Student: One glutamate, in a loop of the putative ubiquitin thioesterase otu1 from Schizosaccharomyces pombe, is ringed by hydrogen bonds from our starting nanobody. How is the interface built around it?

The target sequence is: MSSLRLRLKYENQSAVETVEANATVGSFLDLVAAKFSLPRNSIALKFGFPPQDIPLVNSDVPLSTLVSSGQQILVLKNAATSFSTNEPAKPPIPNAATKPTFPPQTEISNPPAVSHQSKNTSQDPPYVSTPIGDIALRVMPDDNSCLFRALSKPLGFSPYELREIVANQVLSNPDIYSTAILGKPSIEYASWIRKETSWGGYIELSILSSHFGVEICSVDVKTGRVDSYNPQPATGQRTYIVYSGIHYDLAALAAVLWDTDVDVVLFDASDVTITPYVQQLASLLKNMHYYTDTASFSIRCTICGTGLVGEKDATAHALATGHTQFGEY

The starting nanobody is: DVQLVESGGGLVQPGGSLRLSCAASGFTFSYYDVGWFRQAPGKEREFIGAISYGGSMTYYADSVKGRFTISRDNSKNTLYLQMNSLRPEDTAVYYCAKDIAQSYWWMDPRAYDYWGQGTLVTVSS

Computed backbone of the complex, before any changes:
Amino acid sequence: MSSLRLRLKYENQSAVETVEANATVGSFLDLVAAKFSLPRNSIALKFGFPPQDIPLVNSDVPLSTLVSSGQQILVLKNAATSFSTNEPAKPPIPNAATKPTFPPQTEISNPPAVSHQSKNTSQDPPYVSTPIGDIALRVMPDDNSCLFRALSKPLGFSPYELREIVANQVLSNPDIYSTAILGKPSIEYASWIRKETSWGGYIELSILSSHFGVEICSVDVKTGRVDSYNPQPATGQRTYIVYSGIHYDLAALAAVLWDTDVDVVLFDASDVTITPYVQQLASLLKNMHYYTDTASFSIRCTICGTGLVGEKDATAHALATGHTQFGEY
Amino acid sequence: DVQLVESGGGLVQPGGSLRLSCAASGFTFSYYDVGWFRQAPGKEREFIGAISYGGSMTYYADSVKGRFTISRDNSKNTLYLQMNSLRPEDTAVYYCAKDIAQSYWWMDPRAYDYWGQGTLVTVSS
Repeated sequence: MSSLRLRLKYENQSAVETVEANATVGSFLDLVAAKFSLPRNSIALKFGFPPQDIPLVNSDVPLSTLVSSGQQILVLKNAATSFSTNEPAKPPIPNAATKPTFPPQTEISNPPAVSHQSKNTSQDPPYVSTPIGDIALRVMPDDNSCLFRALSKPLGFSPYELREIVANQVLSNPDIYSTAILGKPSIEYASWIRKETSWGGYIELSILSSHFGVEICSVDVKTGRVDSYNPQPATGQRTYIVYSGIHYDLAALAAVLWDTDVDVVLFDASDVTITPYVQQLASLLKNMHYYTDTASFSIRCTICGTGLVGEKDATAHALATGHTQFGEY
Repeated sequence: DVQLVESGGGLVQPGGSLRLSCAASGFTFSYYDVGWFRQAPGKEREFIGAISYGGSMTYYADSVKGRFTISRDNSKNTLYLQMNSLRPEDTAVYYCAKDIAQSYWWMDPRAYDYWGQGTLVTVSS
């Protein structure tokens, strides 16, 4: 007895389906058509690395000869067989508030714990296709460690360890990391950044870049700005993170979109082609309104610090988190 | 050696409660996110939930939200799963797992490099 567990992805929807090992391509196509309410003849399926079409003309072929359990199946609506296009979901026109802000320098008091409304992690990250593969957004869990989580794979250390590295560098170099730079004494800053609830920012990026000798490029979704944290000494390697206003994610060259184990996350710093690809991803994310416009917040949760735009947002936040105390932003 | 040892499984009636423990050794427990998975006979391993390395964030599969609670005690190197309002479909072998720390997704079993041997939970009248 065996079965295939497959992750189906159609646009911004995903589902996990378990099919019998003897399921055929044809029976699977029927399941997919029903699951996503698509005309059967409009469906194309892709799998594997590099992504390849599942041949649909041979519907009697066992699916297990083509795919393995745990793989993602991309479900696409085939434009060549359909004259009707689905209306793309257009994001609402964003508020024109345009003042980009890096997170403020870290504070002695806990900065607002930036807890986005709990995101459903079943949504897949966006990507752009390039001649060398997909440049994909690898979305970090929505918590205050997102900077450290985004850097964990390129730097090879856990978020806890990265926080410890930052803390130790601050303590070992108090003349560089003075109260004037940190906004608090170095001992207090080190204790503060060790806490899982403390949000990292540009100080942490600068320290980690120099410690590992890796250039860190932060690409801002809203503005398209690229901020480079340049190490001394440099190893000649570069990694890209994507900043969406209150959250950091990782940009990766995804040799297989659904298989993060084979991501390329360190690039030759002299390769001039990668930055434009990541900027294309940021432009896609901007069009999807994948950013937080902090200038439009009117209230905040005083428990976790989340910025909110009004009573409806506050109600949704309270339902998702149980936090019911709010103040002015 | 990295070890994760689950305990607390057993037979329980529908509507009952059970608390599982996972004792961790051979690594610095407080560095890593940890999660619970389960596997019913003839089915694939199913994600139950995860908790961040410091314990401040938890995530749950929809099938268990509101009934199961994950917690950890870093001073005891122990992960817990409190299961309430148990149903016959919760019958499975329950596994704890240690996150790779370089993974993006708590739900993906490939995000975990070490697994316990499992403890059986049977929900039956």

Tutor: That is target E196, numbering each chain sequentially rather than by an antibody scheme. The structures, and every verdict on whether binding rises, falls or holds, are computed rather than measured. Binder S52, Y53, G54 and S56 in CDR2 all hydrogen-bond to E196. Binder D33 and R110 form salt bridges with target R149 and D259 respectively, while binder Y104 in CDR3 lies among target R138, M140, K153, L250 and T260.

Student: Does A101F weaken or strengthen binding?

Tutor: It weakens predicted binding greatly. Binder A101 in CDR3 rests against target S158, and with phenylalanine no reliable binding arrangement emerges. The ring is probably too bulky. The start remains the running best.

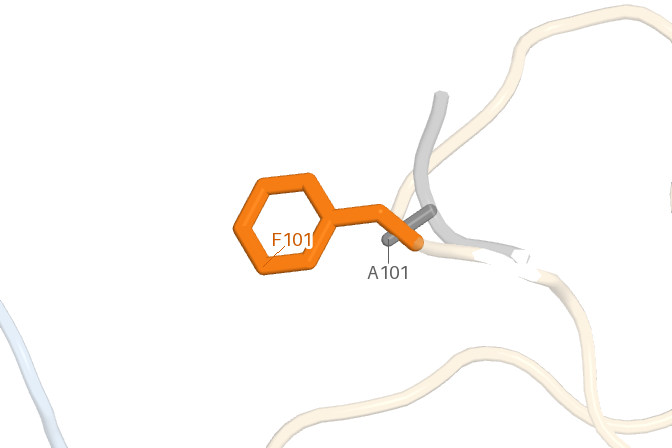
A101F has no target residue near enough to draw; close-ups show old side chains in gray, new ones in orange and target residues in blue. Dashes in these pictures mark polar contacts in a single prediction; only those that persist from model to model count as bonds in the text.

Student: I'm deciding whether to order A101G. Does it bind better or worse than the running best?

Tutor: Better, by prediction, and it becomes the running best. The glycine only grazes target S152 and F157 through P159, and binder Q102 gains contact with S152 as the pose shifts. Losing the methyl group may let CDR3 settle more comfortably.

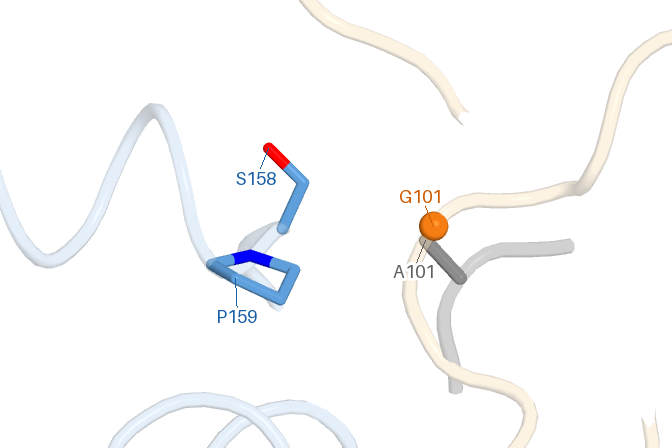
A101G is shown beside target S158 and P159.

Student: Would the nanobody bind better or worse after Y32Q+Q102T?

Tutor: Worse, in the model, so neither is kept. Binder Q102 hydrogen-bonds to the backbone of target G156, whereas the shorter threonine bonds to target N12. In CDR1, binder position 32 loses its faint touch on target E161, and binder Y104 loses packing against target K153, L250 and T260. Glutamine's reach may help seat CDR3, but either replacement could be responsible.

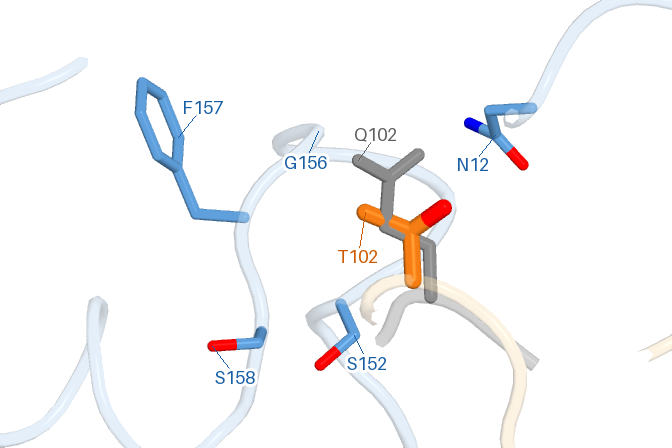
Q102T is shown with target N12, S152, G156, F157 and S158.

Student: Does D33M+M57W weaken or strengthen binding?

Tutor: Neither; predicted binding is steady, and the running best stands. Methionine at binder position 33 in CDR1 gives up the salt bridge to target R149. In CDR2, binder M57 touches only target D143, while tryptophan also covers N144 and E196. A loss and a gain may be cancelling.

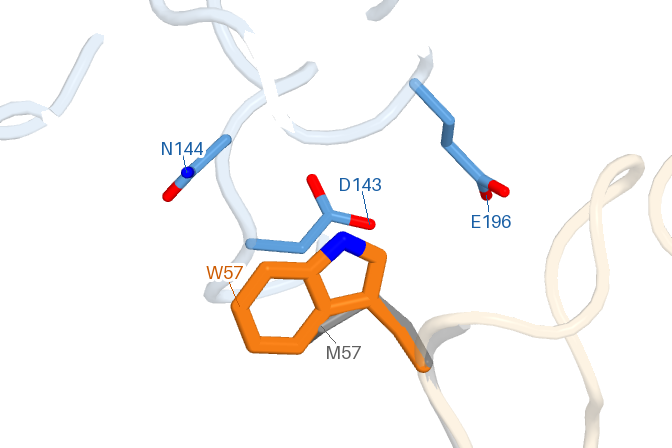
M57W is shown with target D143, N144 and E196.

Student: Suppose I order M57Y+W105E. Is it better or worse than the running best?

Tutor: Better; computed binding improves, and both replacements carry forward. Binder Y57 lies against target D143, N144, E196 and T197 and hydrogen-bonds to N144, so a ring with a polar tip seems to suit these polar loops. Binder position 105 in CDR3 has no stable target contact before or after. The contacts point toward the tyrosine, though this trial cannot separate the two.

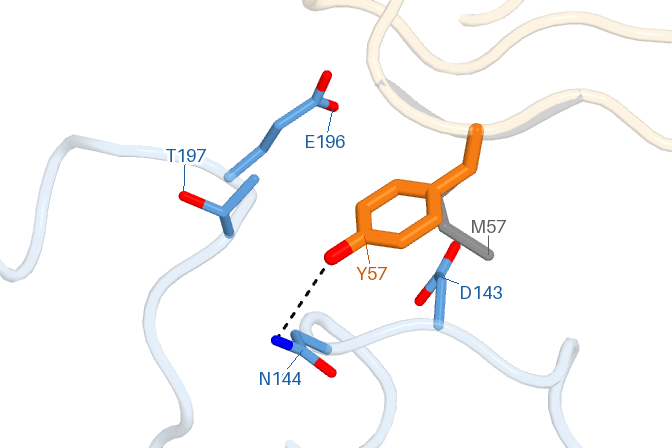
M57Y is shown with target D143, N144, E196 and T197.

Student: Would binding be better or worse after I100K?

Tutor: Neither; it is expected to be similar, so isoleucine stays. Binder I100 in CDR3 has no lasting contact, and lysine merely brushes target D261 without forming a salt bridge.

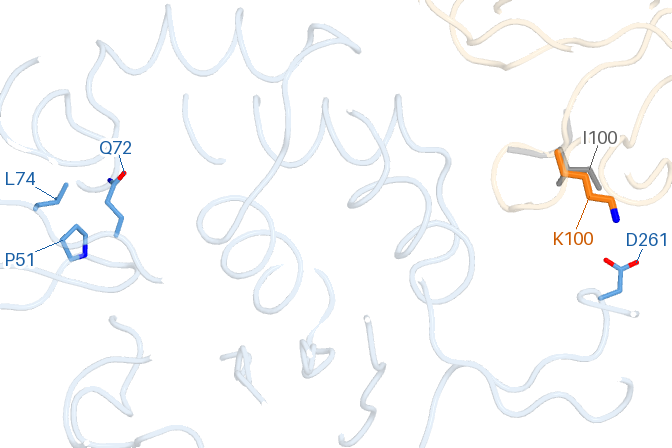
I100K is shown with target P51, Q72, L74 and D261.

Student: Does Y57F weaken or strengthen binding?

Tutor: It weakens modelled binding sharply, and tyrosine stays. Phenylalanine lacks the hydroxyl that can bond to target N144, and the nanobody can no longer be placed with confidence. Yet methionine and tryptophan are tolerated here without that bond, so its loss alone doesn't explain so large a drop.

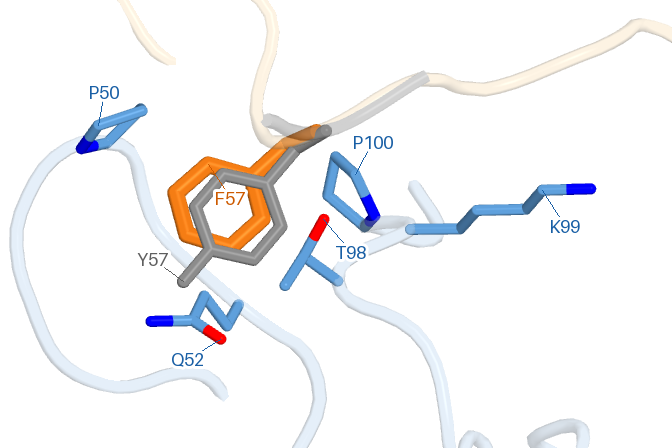
Y57F is shown with target P50, Q52, T98, K99 and P100.

Student: If I order D33E+G54Y, should I expect better or worse binding?

Tutor: Far worse; predicted binding drops, and both are discarded. Binder D33 pairs with target R149 and the backbone of binder G54 bonds to target E196, but the variant has no dependable pose. Glutamate may be too long for the salt bridge, or tyrosine may distort a turn that needs glycine's flexibility.

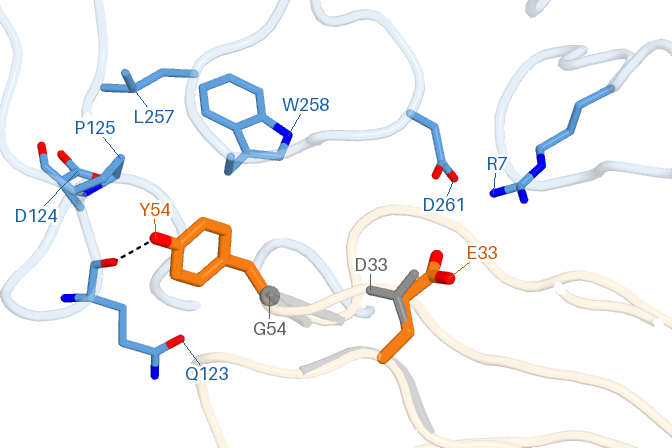
D33E+G54Y is shown with target R7, Q123, D124, P125, L257, W258 and D261.

Student: Would the nanobody bind better or worse after Y53I+I100R?

Tutor: Worse, according to the prediction, so the running best is unchanged. Binder Y53 lies against target P159, Y160 and E196 and hydrogen-bonds to R163. Isoleucine keeps only E196 as a partner, and binder R100 finds no steady one. The missing ring and hydroxyl are the likelier cause, although the two replacements come together.

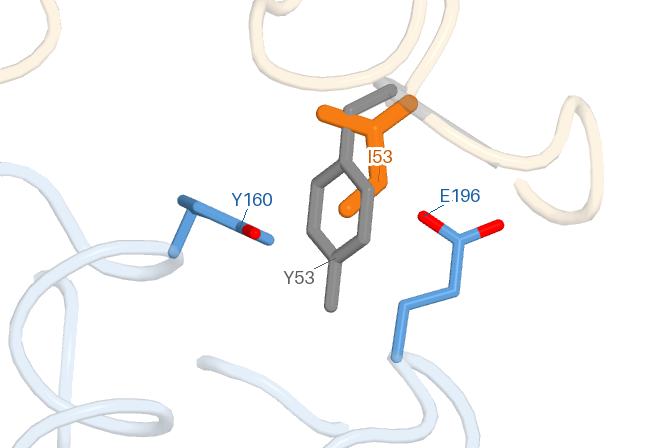
Y53I is shown with target Y160 and E196.

Student: Does I100R+M107R weaken or strengthen binding?

Tutor: It strengthens predicted binding slightly, and both join the running best. Neither CDR3 position holds a steady target contact before or after in this comparison, and binder Q102 slips off target S152. Added positive charge might suit the site's acidic loops, but the contacts don't explain the gain.

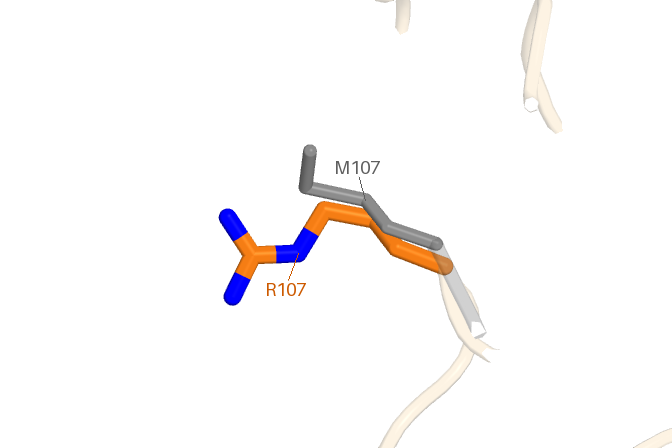
M107R is shown with no target residue near enough to draw.

Student: I'm considering ordering R110N. Does it bind better or worse than the running best?

Tutor: Neither, it is computed to be about the same, and arginine stays. Binder R110 in CDR3 forms a salt bridge with target D259, while asparagine just skims D259 and D261. Binder Y57 also leaves target N144, but new contacts, such as binder W106 against target K99, may compensate.

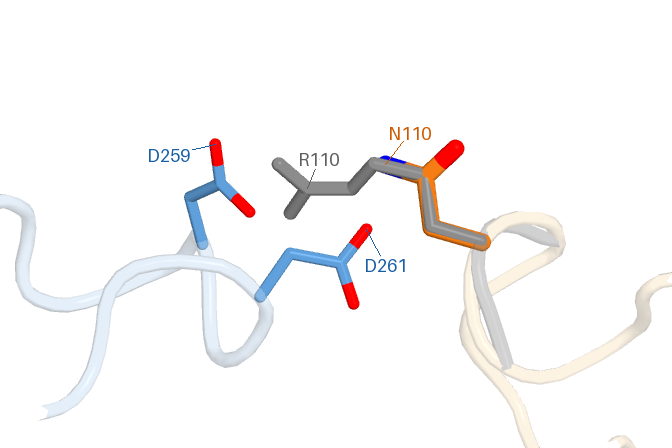
R110N is shown with target D259 and D261.

Student: Would binding be better or worse after Y53E?

Tutor: Far worse, as modelled, so it is not kept. The binder's glutamate still touches target Y160, but it loses tyrosine's hydrogen bond to target R163 and puts a negative charge beside target E196. Repulsion probably unsettles the CDR2 contacts there.

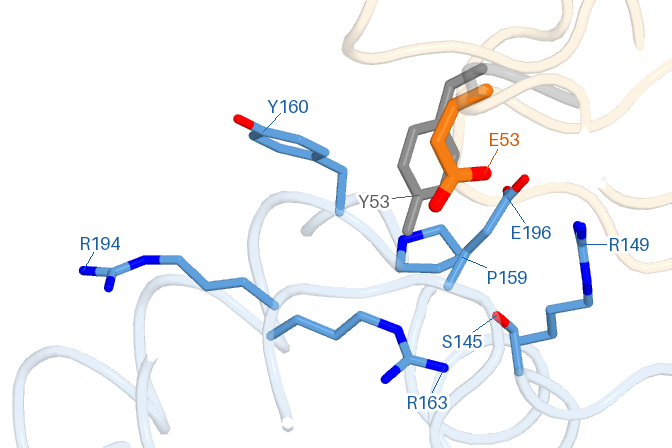
Y53E is shown with target residues including R149, Y160, R163, R194 and E196.

Student: Does Y31H weaken or strengthen binding?

Tutor: It strengthens predicted binding and enters the running best. Binder Y31 in CDR1 leans on target Y160, and histidine preserves that contact while adding a hydrogen bond to it. The smaller ring may place its polar atoms more favorably.

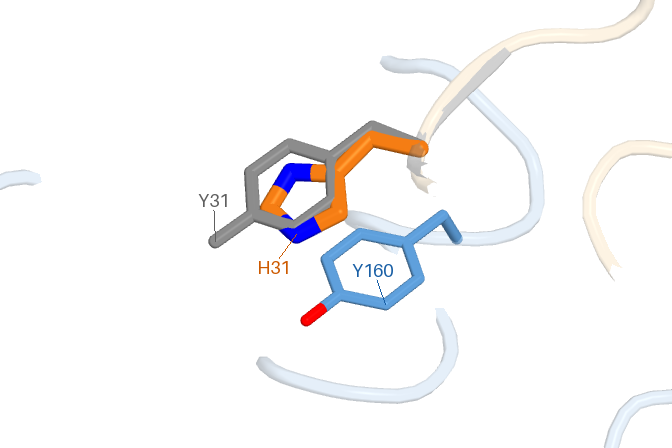
Y31H is shown beside target Y160.

Student: And if I order Y53H, does it bind better or worse?

Tutor: Worse; expected binding drops, so tyrosine stays. Histidine still sits against target Y160 and E196, but it hydrogen-bonds to E196 instead of target R163. Isoleucine, glutamate and histidine all lose the R163 bond, which suggests that tyrosine's reach matters.

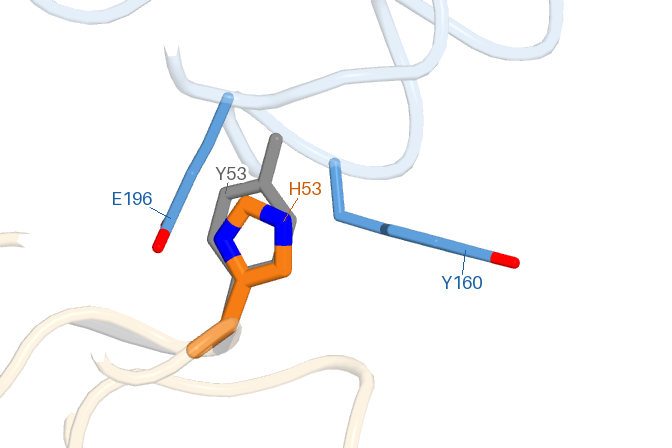
Y53H is shown with target Y160 and E196.

Student: Which design is best overall?

Tutor: The one carrying Y31H+M57Y+I100R+A101G+W105E+M107R, which is predicted to bind far better than the start. In its confidently modelled interface, binder Y59 also touches target P141 and hydrogen-bonds to D143, and binder R107 rests against target K119.

Its sequence is: DVQLVESGGGLVQPGGSLRLSCAASGFTFSHYDVGWFRQAPGKEREFIGAISYGGSYTYYADSVKGRFTISRDNSKNTLYLQMNSLRPEDTAVYYCAKDRGQSYEWRDPRAYDYWGQGTLVTVSS

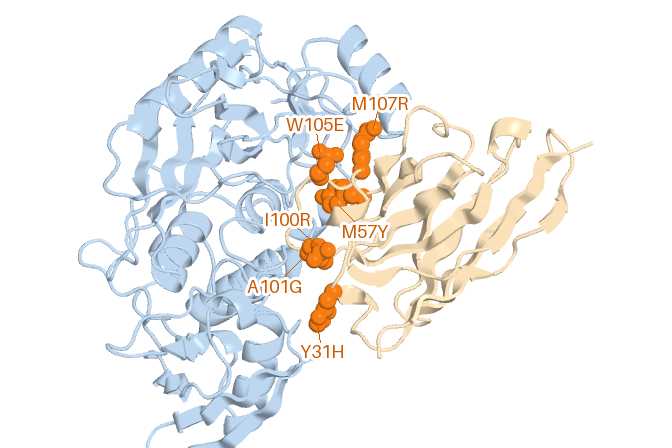
The whole complex shows the target in pale blue, the binder in pale orange and side chains that differ from the start as orange spheres.

Student: So what does this target want from a binder?

Tutor: The predictions favor a CDR2 that cups target E196 with serines and glycines at binder positions 52 and 54 to 56. They favor tyrosine at binder 53 to reach target R163, tyrosine at 57 beside target N144, and histidine at 31 against target Y160. In CDR3 they favor glycine at 101, with Q102 bonded to the backbone of target G156 and Y104, never itself varied, broadly packed and bonded to target D263. The salt bridges from binder D33 and R110 appear negotiable when other contacts form.

They disfavor a bulky ring at binder 101, phenylalanine at 57, and shorter or especially acidic side chains at 53. Y32Q+Q102T and D33E+G54Y are also predicted to weaken binding, though each is judged only as a pair.